Q: The target is the bacterial toxin HigB-2.

Target sequence: MQFIETPIFTKQIIELLEDAEYRRFQMILTLNPEAGDVIRGGGGLRKIRWSAQGRGKRGGIRVIYYILQEDGIYLLFAYPKNKQEDLSNEQLRVLRALIKEELS

Starting minibinder: MTARELMRRFVREVRGAADPAAVVERFARAVREATGGDEAHIYLADADGRPLEKLSSEDIPARFRAVALVRKPGGRVTPYPVES

Here is the predicted structure of the unmutated complex.
């Protein structure tokens, strides 16, 4: 199993989580890859909420990811929960297209 | 010794250790060296996958899970999970 990040996810996650918080998130997802909800109409995309420890209500985030058939996890997008509740239809379409064309 | 073998040894040694944090640090270093990684970190979780924040021997349950997260050259992260 490997974690594979899109370039935009890498930039986003550095801005959203401290390094130690991100490693805890990765541990959680390693132990429970299916912890996130399947996104309706997402073609297998999942979303998971993550709250930074000790942050309270300051900065929950959402992470969009995909479980690869070859036992990998593709981390595609992250955003603060207070910015939006769900992906826009346009965002979903773009992410689905990325999965369809870039995963082999 | 492989990372998987090291992690199996880790779960046998960490529970009941006088200083579990020291055991974590030593095994993280061993895993990093065995894998050729740039960094390695070991995290513990209970049987439900919830993180164990305190590493005293009294706080580590009989059944627990652990993960080594290894950053490889090139920046990708490889996890090595194990159950007690």
């Amino acid at each position: 199993m490997q974690f594979i990040e899109t370039p935009i996810f890498t930039k986003q996650i550095i801005e959203l989580l401290e390094d130690a918080e991100y490693r805890r998130f990765q541990m959680i997802l390693t132990l429970n890859p299916e912890a996130g909800d399947v996104i309706r109409g997402g073609g297998g995309l999942r979303k998971i909420r993550w709250s930074a420890q000790g942050r309270g209500k300051r900065g929950g985030i959402r992470v969009i990811y995909y479980i690869l058939q070859e036992d990998g996890i593709y981390l595609l997008f992250a955003y603060p929960k207070n910015k939006q509740e769900d992906l826009s239809n346009e965002q979903l379409r773009v992410l689905r297209a990325l999965i369809k064309e870039e995963l082999s | 010794m492989t990372a998987r073998e090291l992690m199996r040894r880790f779960v046998r040694e960490v529970r009941g250790a006088a200083d579990p944090a020291a055991v974590v640090e030593r095994f993280a270093r061993a895993v990093r060296e065995a894998t050729g990684g740039d960094e390695a970190h070991i995290y513990l979780a209970d049987a439900d996958g919830r993180p164990l924040e305190k590493l005293s021997s009294e706080d580590i349950p009989a059944r627990f899970r652990a993960v080594a997260l290894v950053r490889k050259p090139g920046g990708r992260v490889t996890p090595y999970p194990v159950e007690s």

All structures and binding outcomes here are computed predictions, not measurements.

Binder Leu44, in the first strand, only grazes target Met27. Does L44R confer improved recognition of the target?

A: No, predicted recognition worsens sharply. No reliable bound arrangement emerges. So slight a contact hardly explains that; perhaps arginine disturbs the binder's own fold.

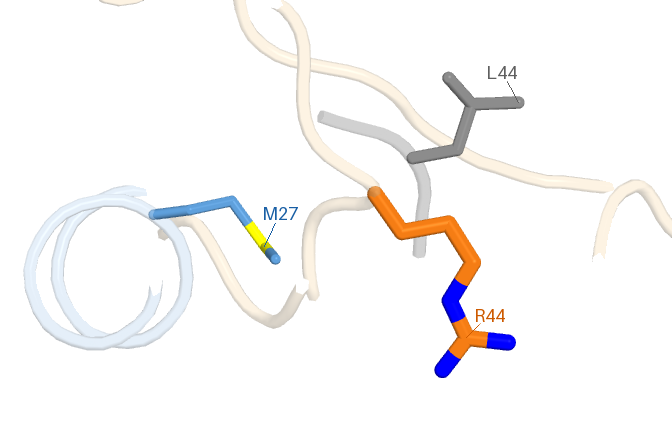
L44R overlaid on the earlier pose near target Met27, with the old side chain gray, the new one orange and target residues blue. In every panel, a dashed line is a polar contact in that particular model; a bond that most other predictions lack is treated as absent in the text.

Q: Binder Pro81, in the third strand, rests against target Thr30. Would the P81K variant bind less well than the incumbent, the best design so far?

A: No, it is predicted to bind better, and P81K is kept. Lysine also meets Thr30, so the contacts leave the gain unexplained.

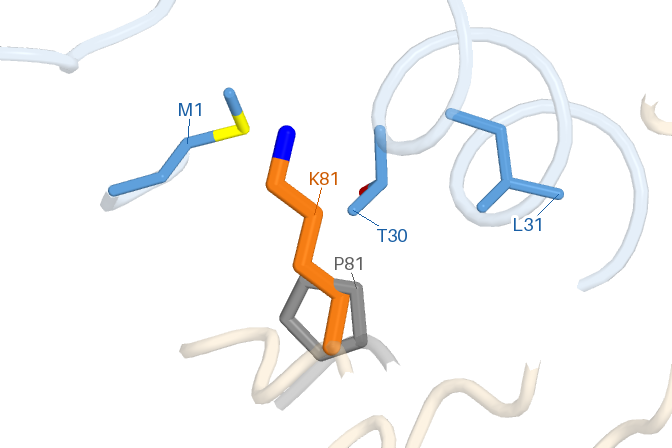
P81K with target Met1, Thr30 and Leu31.

Q: Binder His41 touches target Arg23, and Leu69 touches Arg23 and Gln26. Binder Thr78 grazes target Met1 and Gln2, while Pro79 meets Met1, Phe3 and Thr30. What's the binding outcome of H41E+L69W+T78S+P79L?

A: A large predicted reduction, with no dependable docking. Bulky tryptophan may crowd the target helix, but no single mutation can be blamed.

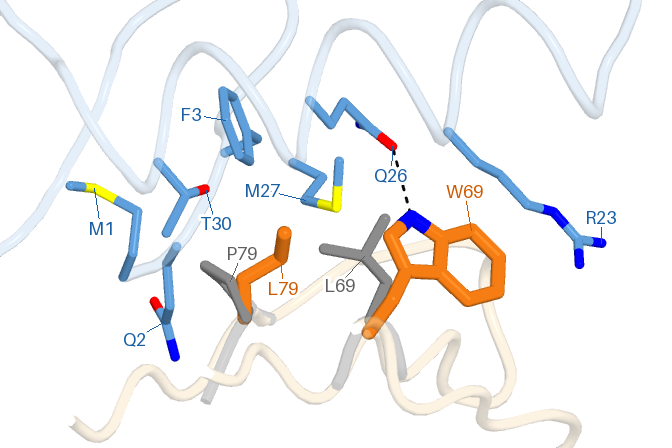
P79L and L69W with target Met1, Phe3, Arg23, Gln26 and Thr30.

Q: Binder Val77 pairs its backbone with target Phe3 and lies against Phe3 and Gln26. Does V77T improve recognition?

A: Yes, predicted recognition improves greatly, and V77T joins the incumbent. Threonine keeps those contacts, and binder Gly75 gains a backbone hydrogen bond to target Glu5. A hydroxyl on a valine-sized side chain probably suits polar Gln26 while preserving the strand pairing.

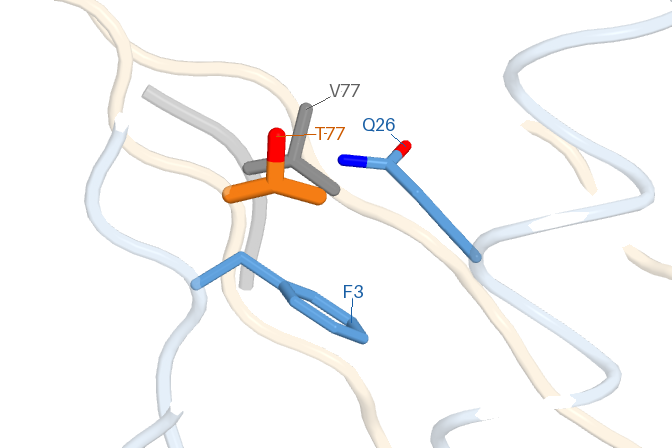
V77T with target Phe3 and Gln26.

Q: Binder Leu44 grazes target Met27, and Glu53 forms a salt bridge with target Arg24. In the second strand, Arg65 meets target Leu31, and Val67 covers Met27, Thr30 and Leu31. Would L44S+E53D+R65S+V67I bind less well than the incumbent?

A: Yes, less well in the prediction. The salt bridge survives and binder Lys81 reaches Leu31, but Ser65 scarcely does, and Ile67 loses Met27. Poorer coverage of this nonpolar patch may contribute, though the mutations' effects cannot be separated.

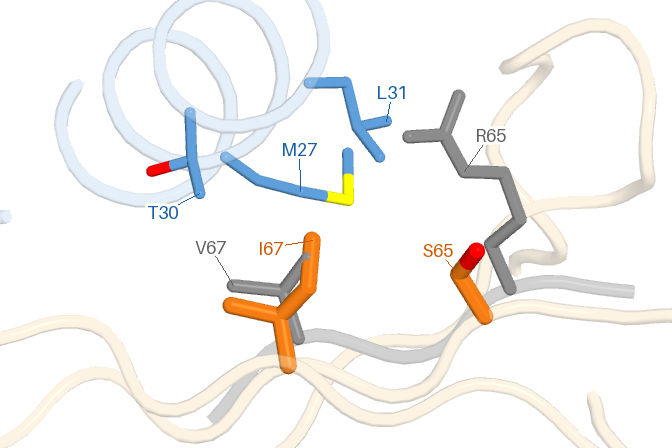
V67I and R65S with target Met27, Thr30 and Leu31.

Q: Binder Pro79, in the third strand, sits against target Met1, Phe3 and Thr30. What's the binding outcome of P79T?

A: No meaningful shift is predicted, so the incumbent stays. Threonine, which has the backbone NH that proline lacks, pairs with Met1, hydrogen-bonds to Thr30 and still touches Phe3. Binder Gly75 loses its bond to target Glu5, possibly cancelling the gains.

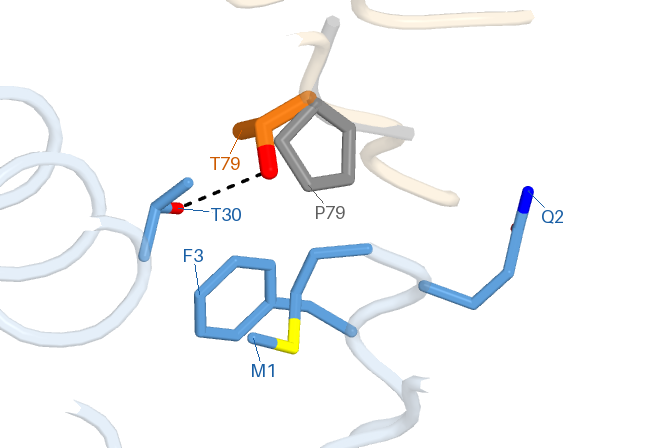
P79T with target Met1, Gln2, Phe3 and Thr30.

Q: Binder Leu69, in the second strand, leans on target Arg23 and Gln26. Does L69Q confer improved recognition?

A: No, modelled recognition becomes much worse. Glutamine hydrogen-bonds to the Arg23 backbone but gives up the packing, suggesting that nonpolar contact with those side chains is worth more.

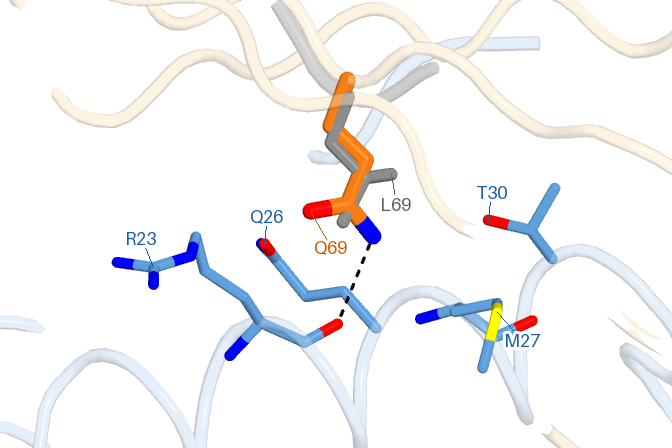
L69Q with target Arg23, Gln26, Met27 and Thr30.

Q: Binder Val67 covers target Met27, Thr30 and Leu31, and Lys81 brushes Thr30. Binder Gly75 and Thr77 pair with target Glu5 and Phe3, with Thr77 also touching Gln26. Would V67T+G75Q+T77I+K81I bind less well than the incumbent?

A: Yes, it is expected to bind far less well, and no convincing complex forms. Disturbed strand pairing is plausible, but the cause is not isolated.

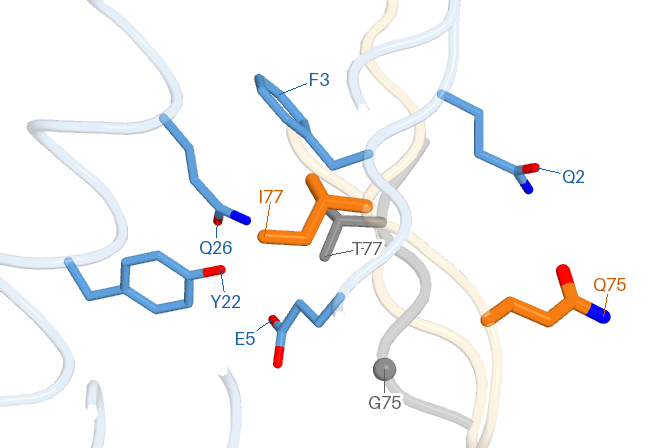
T77I and G75Q overlaid on the earlier pose, with target Phe3, Glu5 and Gln26.

Q: Binder Gly49, in a loop, hardly reaches target Ile28 and Leu31. What's the binding outcome of G49L?

A: Essentially no predicted change, so glycine stays. Leucine contacts Leu31, and the binder gains packing on target Arg24 and Met27, while its Thr77 loses Gln26. Extra contact here seems to bring no net benefit.

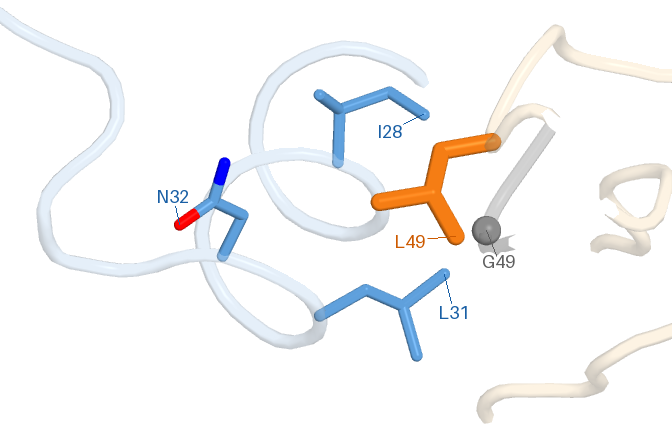
G49L with target Ile28, Leu31 and Asn32.

Q: Binder Gly74, in the loop before the third strand, skims target Glu5. Does G74D improve recognition?

A: No, predicted recognition worsens. Aspartate finds no lasting partner. Binder Gly75 loses its bond to Glu5, Arg71 its salt bridge to target Asp19, and Thr77 its contact with target Gln26. Repulsion from Glu5 or reduced loop flexibility could be responsible.

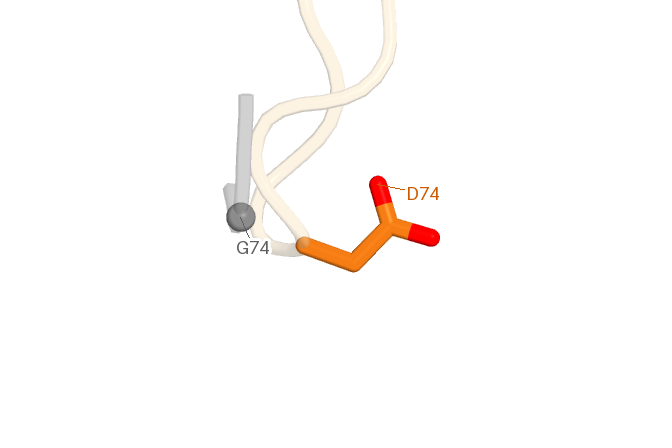
G74D, with no target residue near enough to draw.

Q: Binder Thr77 pairs with target Phe3 and nestles against Phe3 and Gln26. Would T77L bind less well than the incumbent?

A: Yes, far less well by prediction, with no trustworthy placement on the target. Leucine is larger, nonpolar and branched farther from the backbone, so it probably fits this strand position poorly.

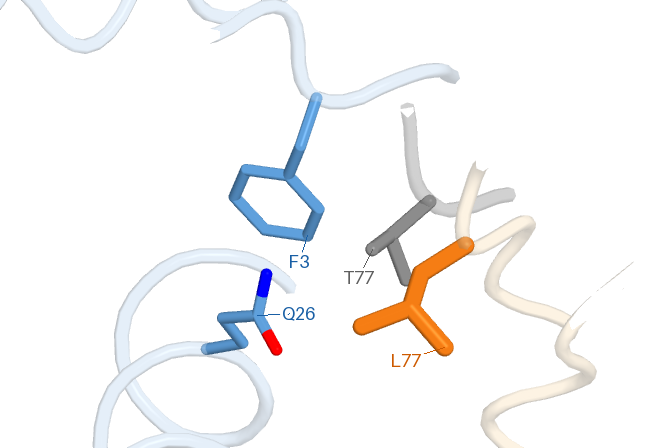
T77L with target Phe3 and Gln26.

Q: Binder His41, in the first strand, lies against target Arg23. What's the binding outcome of H41D?

A: A predicted reduction. Aspartate makes no stable contact, and binder Tyr43 loses its hydrogen bond to Arg23. Despite its complementary charge, aspartate may be too short to replace the ring's packing.

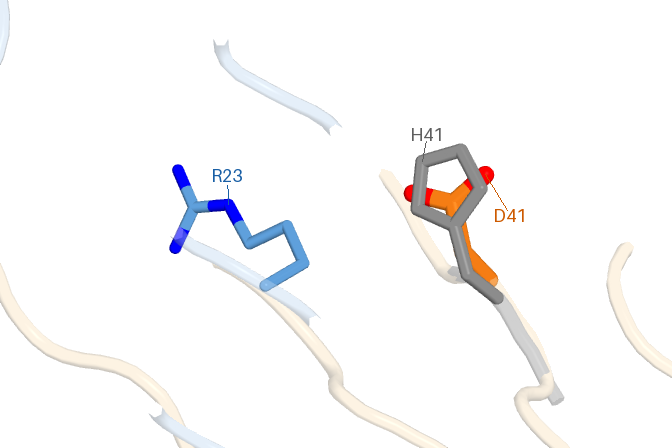
H41D with target Arg23.

Q: Binder Arg65 rests on target Leu31. Does R65L confer improved recognition?

A: No; predicted recognition is about the same, and arginine stays. Leucine also meets Leu31, as binder Lys81 now does. This suggests that arginine contributes through its carbon chain more than its charge.

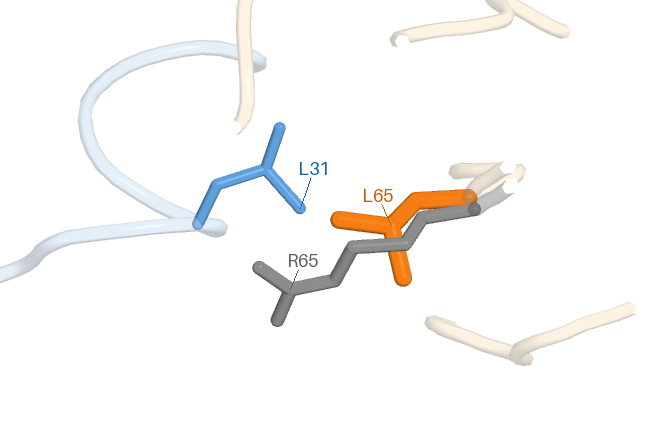
R65L with target Leu31.

Q: Binder Glu53, in a loop, forms a salt bridge with target Arg24. Would E53M bind less well than the incumbent?

A: Yes, weaker binding is predicted. Methionine touches target Arg24 and Gln53 but cannot pair charges. That may explain the drop, although binder His41 also loses its packing on target Arg23, and Tyr43 its hydrogen bond there.

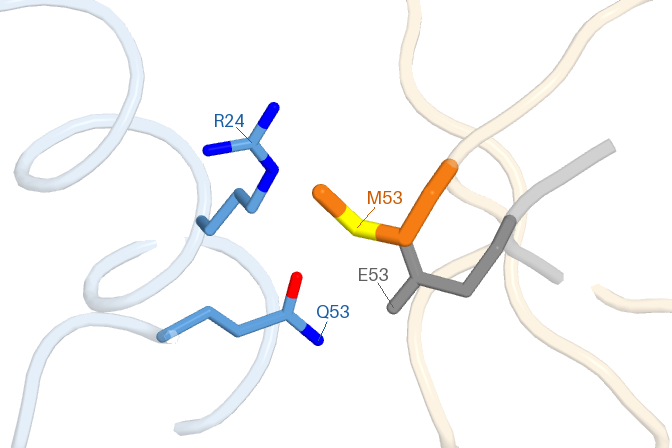
E53M with target Arg24 and Gln53.

Q: Binder Gly75 makes a backbone hydrogen bond with target Glu5. What's the binding outcome of G75N?

A: A reduction in computed binding. Asparagine keeps the bond and adds packing on target Glu5 and Thr10, so contacts do not explain it. The loop may favor a backbone shape that glycine adopts more easily.

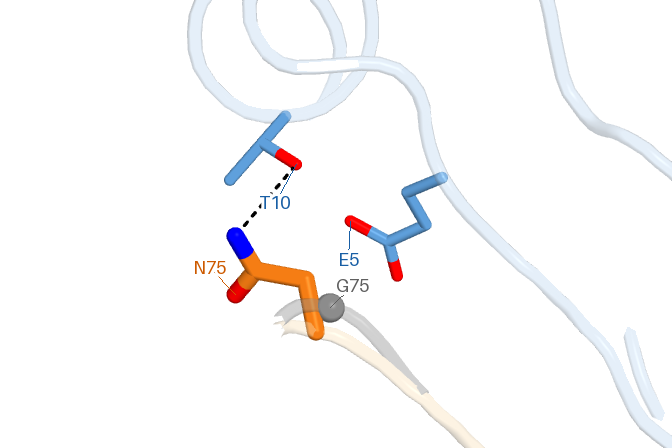
G75N with target Glu5 and Thr10.

Q: Binder Arg71, in the second strand, forms a salt bridge with target Asp19 but sits near the like charge of target Arg23. Does R71L improve recognition?

A: No, recognition is predicted to worsen. Leucine settles against Arg23, but the bridge disappears, along with binder His41's packing and Tyr43's hydrogen bond to Arg23. Those losses apparently outweigh any relief from repulsion.

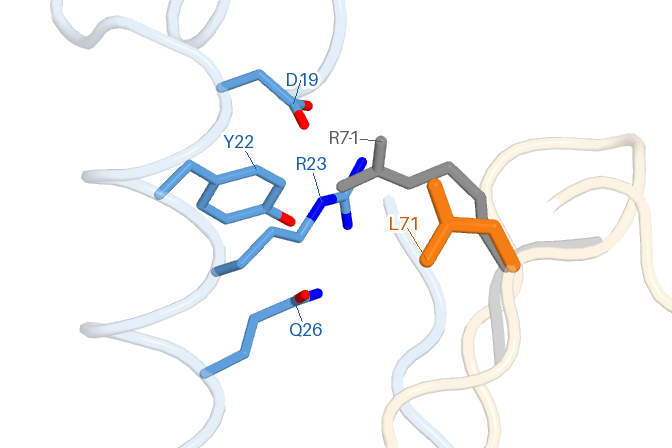
R71L with target Asp19, Tyr22, Arg23 and Gln26.

Q: Binder Tyr43 hydrogen-bonds to target Arg23 and touches Arg23 and Met27, while Arg65 meets target Leu31. Binder Thr78 grazes target Met1 and Gln2, and Pro79 contacts Met1, Phe3 and Thr30. Would Y43L+R65Y+T78V+P79T bind less well than the incumbent?

A: No, it is predicted to bind better, and all four mutations are kept. Leu43 and Tyr65 preserve the packing, and Val78 stays peripheral. Thr79 hydrogen-bonds to the Met1 backbone while touching Phe3 and Thr30. Binder Thr77 now hydrogen-bonds to target Gln26, and Ala45 and Pro51 gain target Met27 and Arg24, respectively. Longer strand pairing with closer helix packing may explain the gain, but P79T alone is neutral, so the credit belongs to the combination.

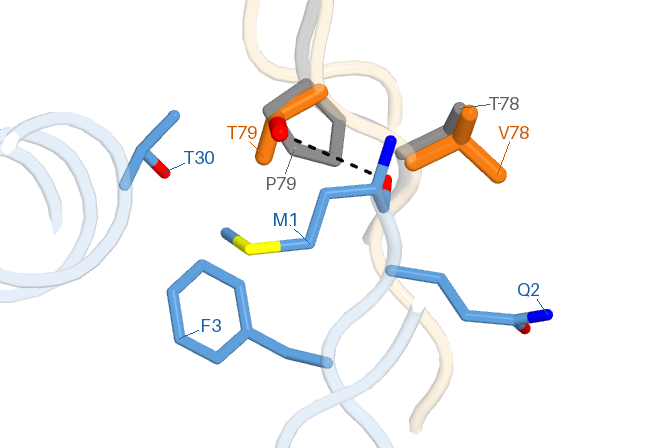
P79T and T78V with target Met1, Gln2, Phe3 and Thr30.

Q: Which design is best overall?

A: That last variant, carrying Y43L+R65Y+V77T+T78V+P79T+P81K. It is predicted to bind far better than the start, and its interface is modelled with confidence.

Final sequence: MTARELMRRFVREVRGAADPAAVVERFARAVREATGGDEAHILLADADGRPLEKLSSEDIPARFYAVALVRKPGGRTVTYKVES

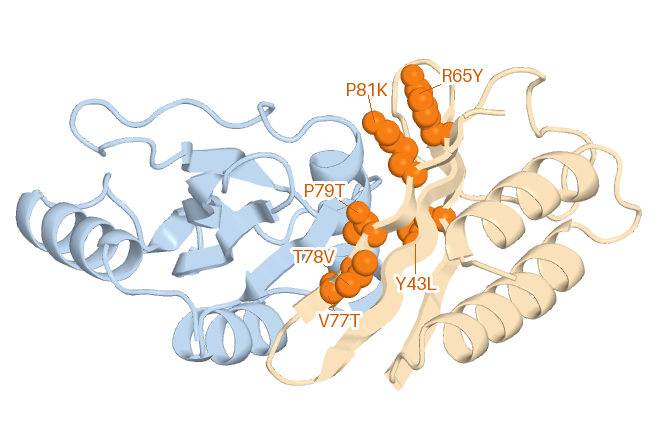
The final complex, with the target pale blue, the binder pale orange and the mutated side chains as orange spheres.

Q: What does this target want from a binder?

A: The predictions favor backbone pairing along target Met1, Phe3 and Glu5, supplied by binder Thr79, Thr77 and Gly75. Small, polar threonine at 77 gives the clearest single gain, and glycine is preferred at 74 and 75.

Against the target helix, they favor nonpolar packing: binder Leu69 on target Arg23 and Gln26, His41 and Leu43 around Arg23, and Val67 across Met27, Thr30 and Leu31. Binder position 65 accepts several side chains large enough to reach Leu31, and lysine beats proline at 81.

They also favor a positive charge at binder 71 facing target Asp19, and glutamate at binder 53, although in the final design it contacts target Gln53 instead of Arg24.

The substitutions to avoid, by these predictions, are arginine at binder 44, glutamine at 69 and leucine at 77, and less severely aspartate at 41 or 74, asparagine at 75, and nonpolar replacements for the charges at 53 and 71.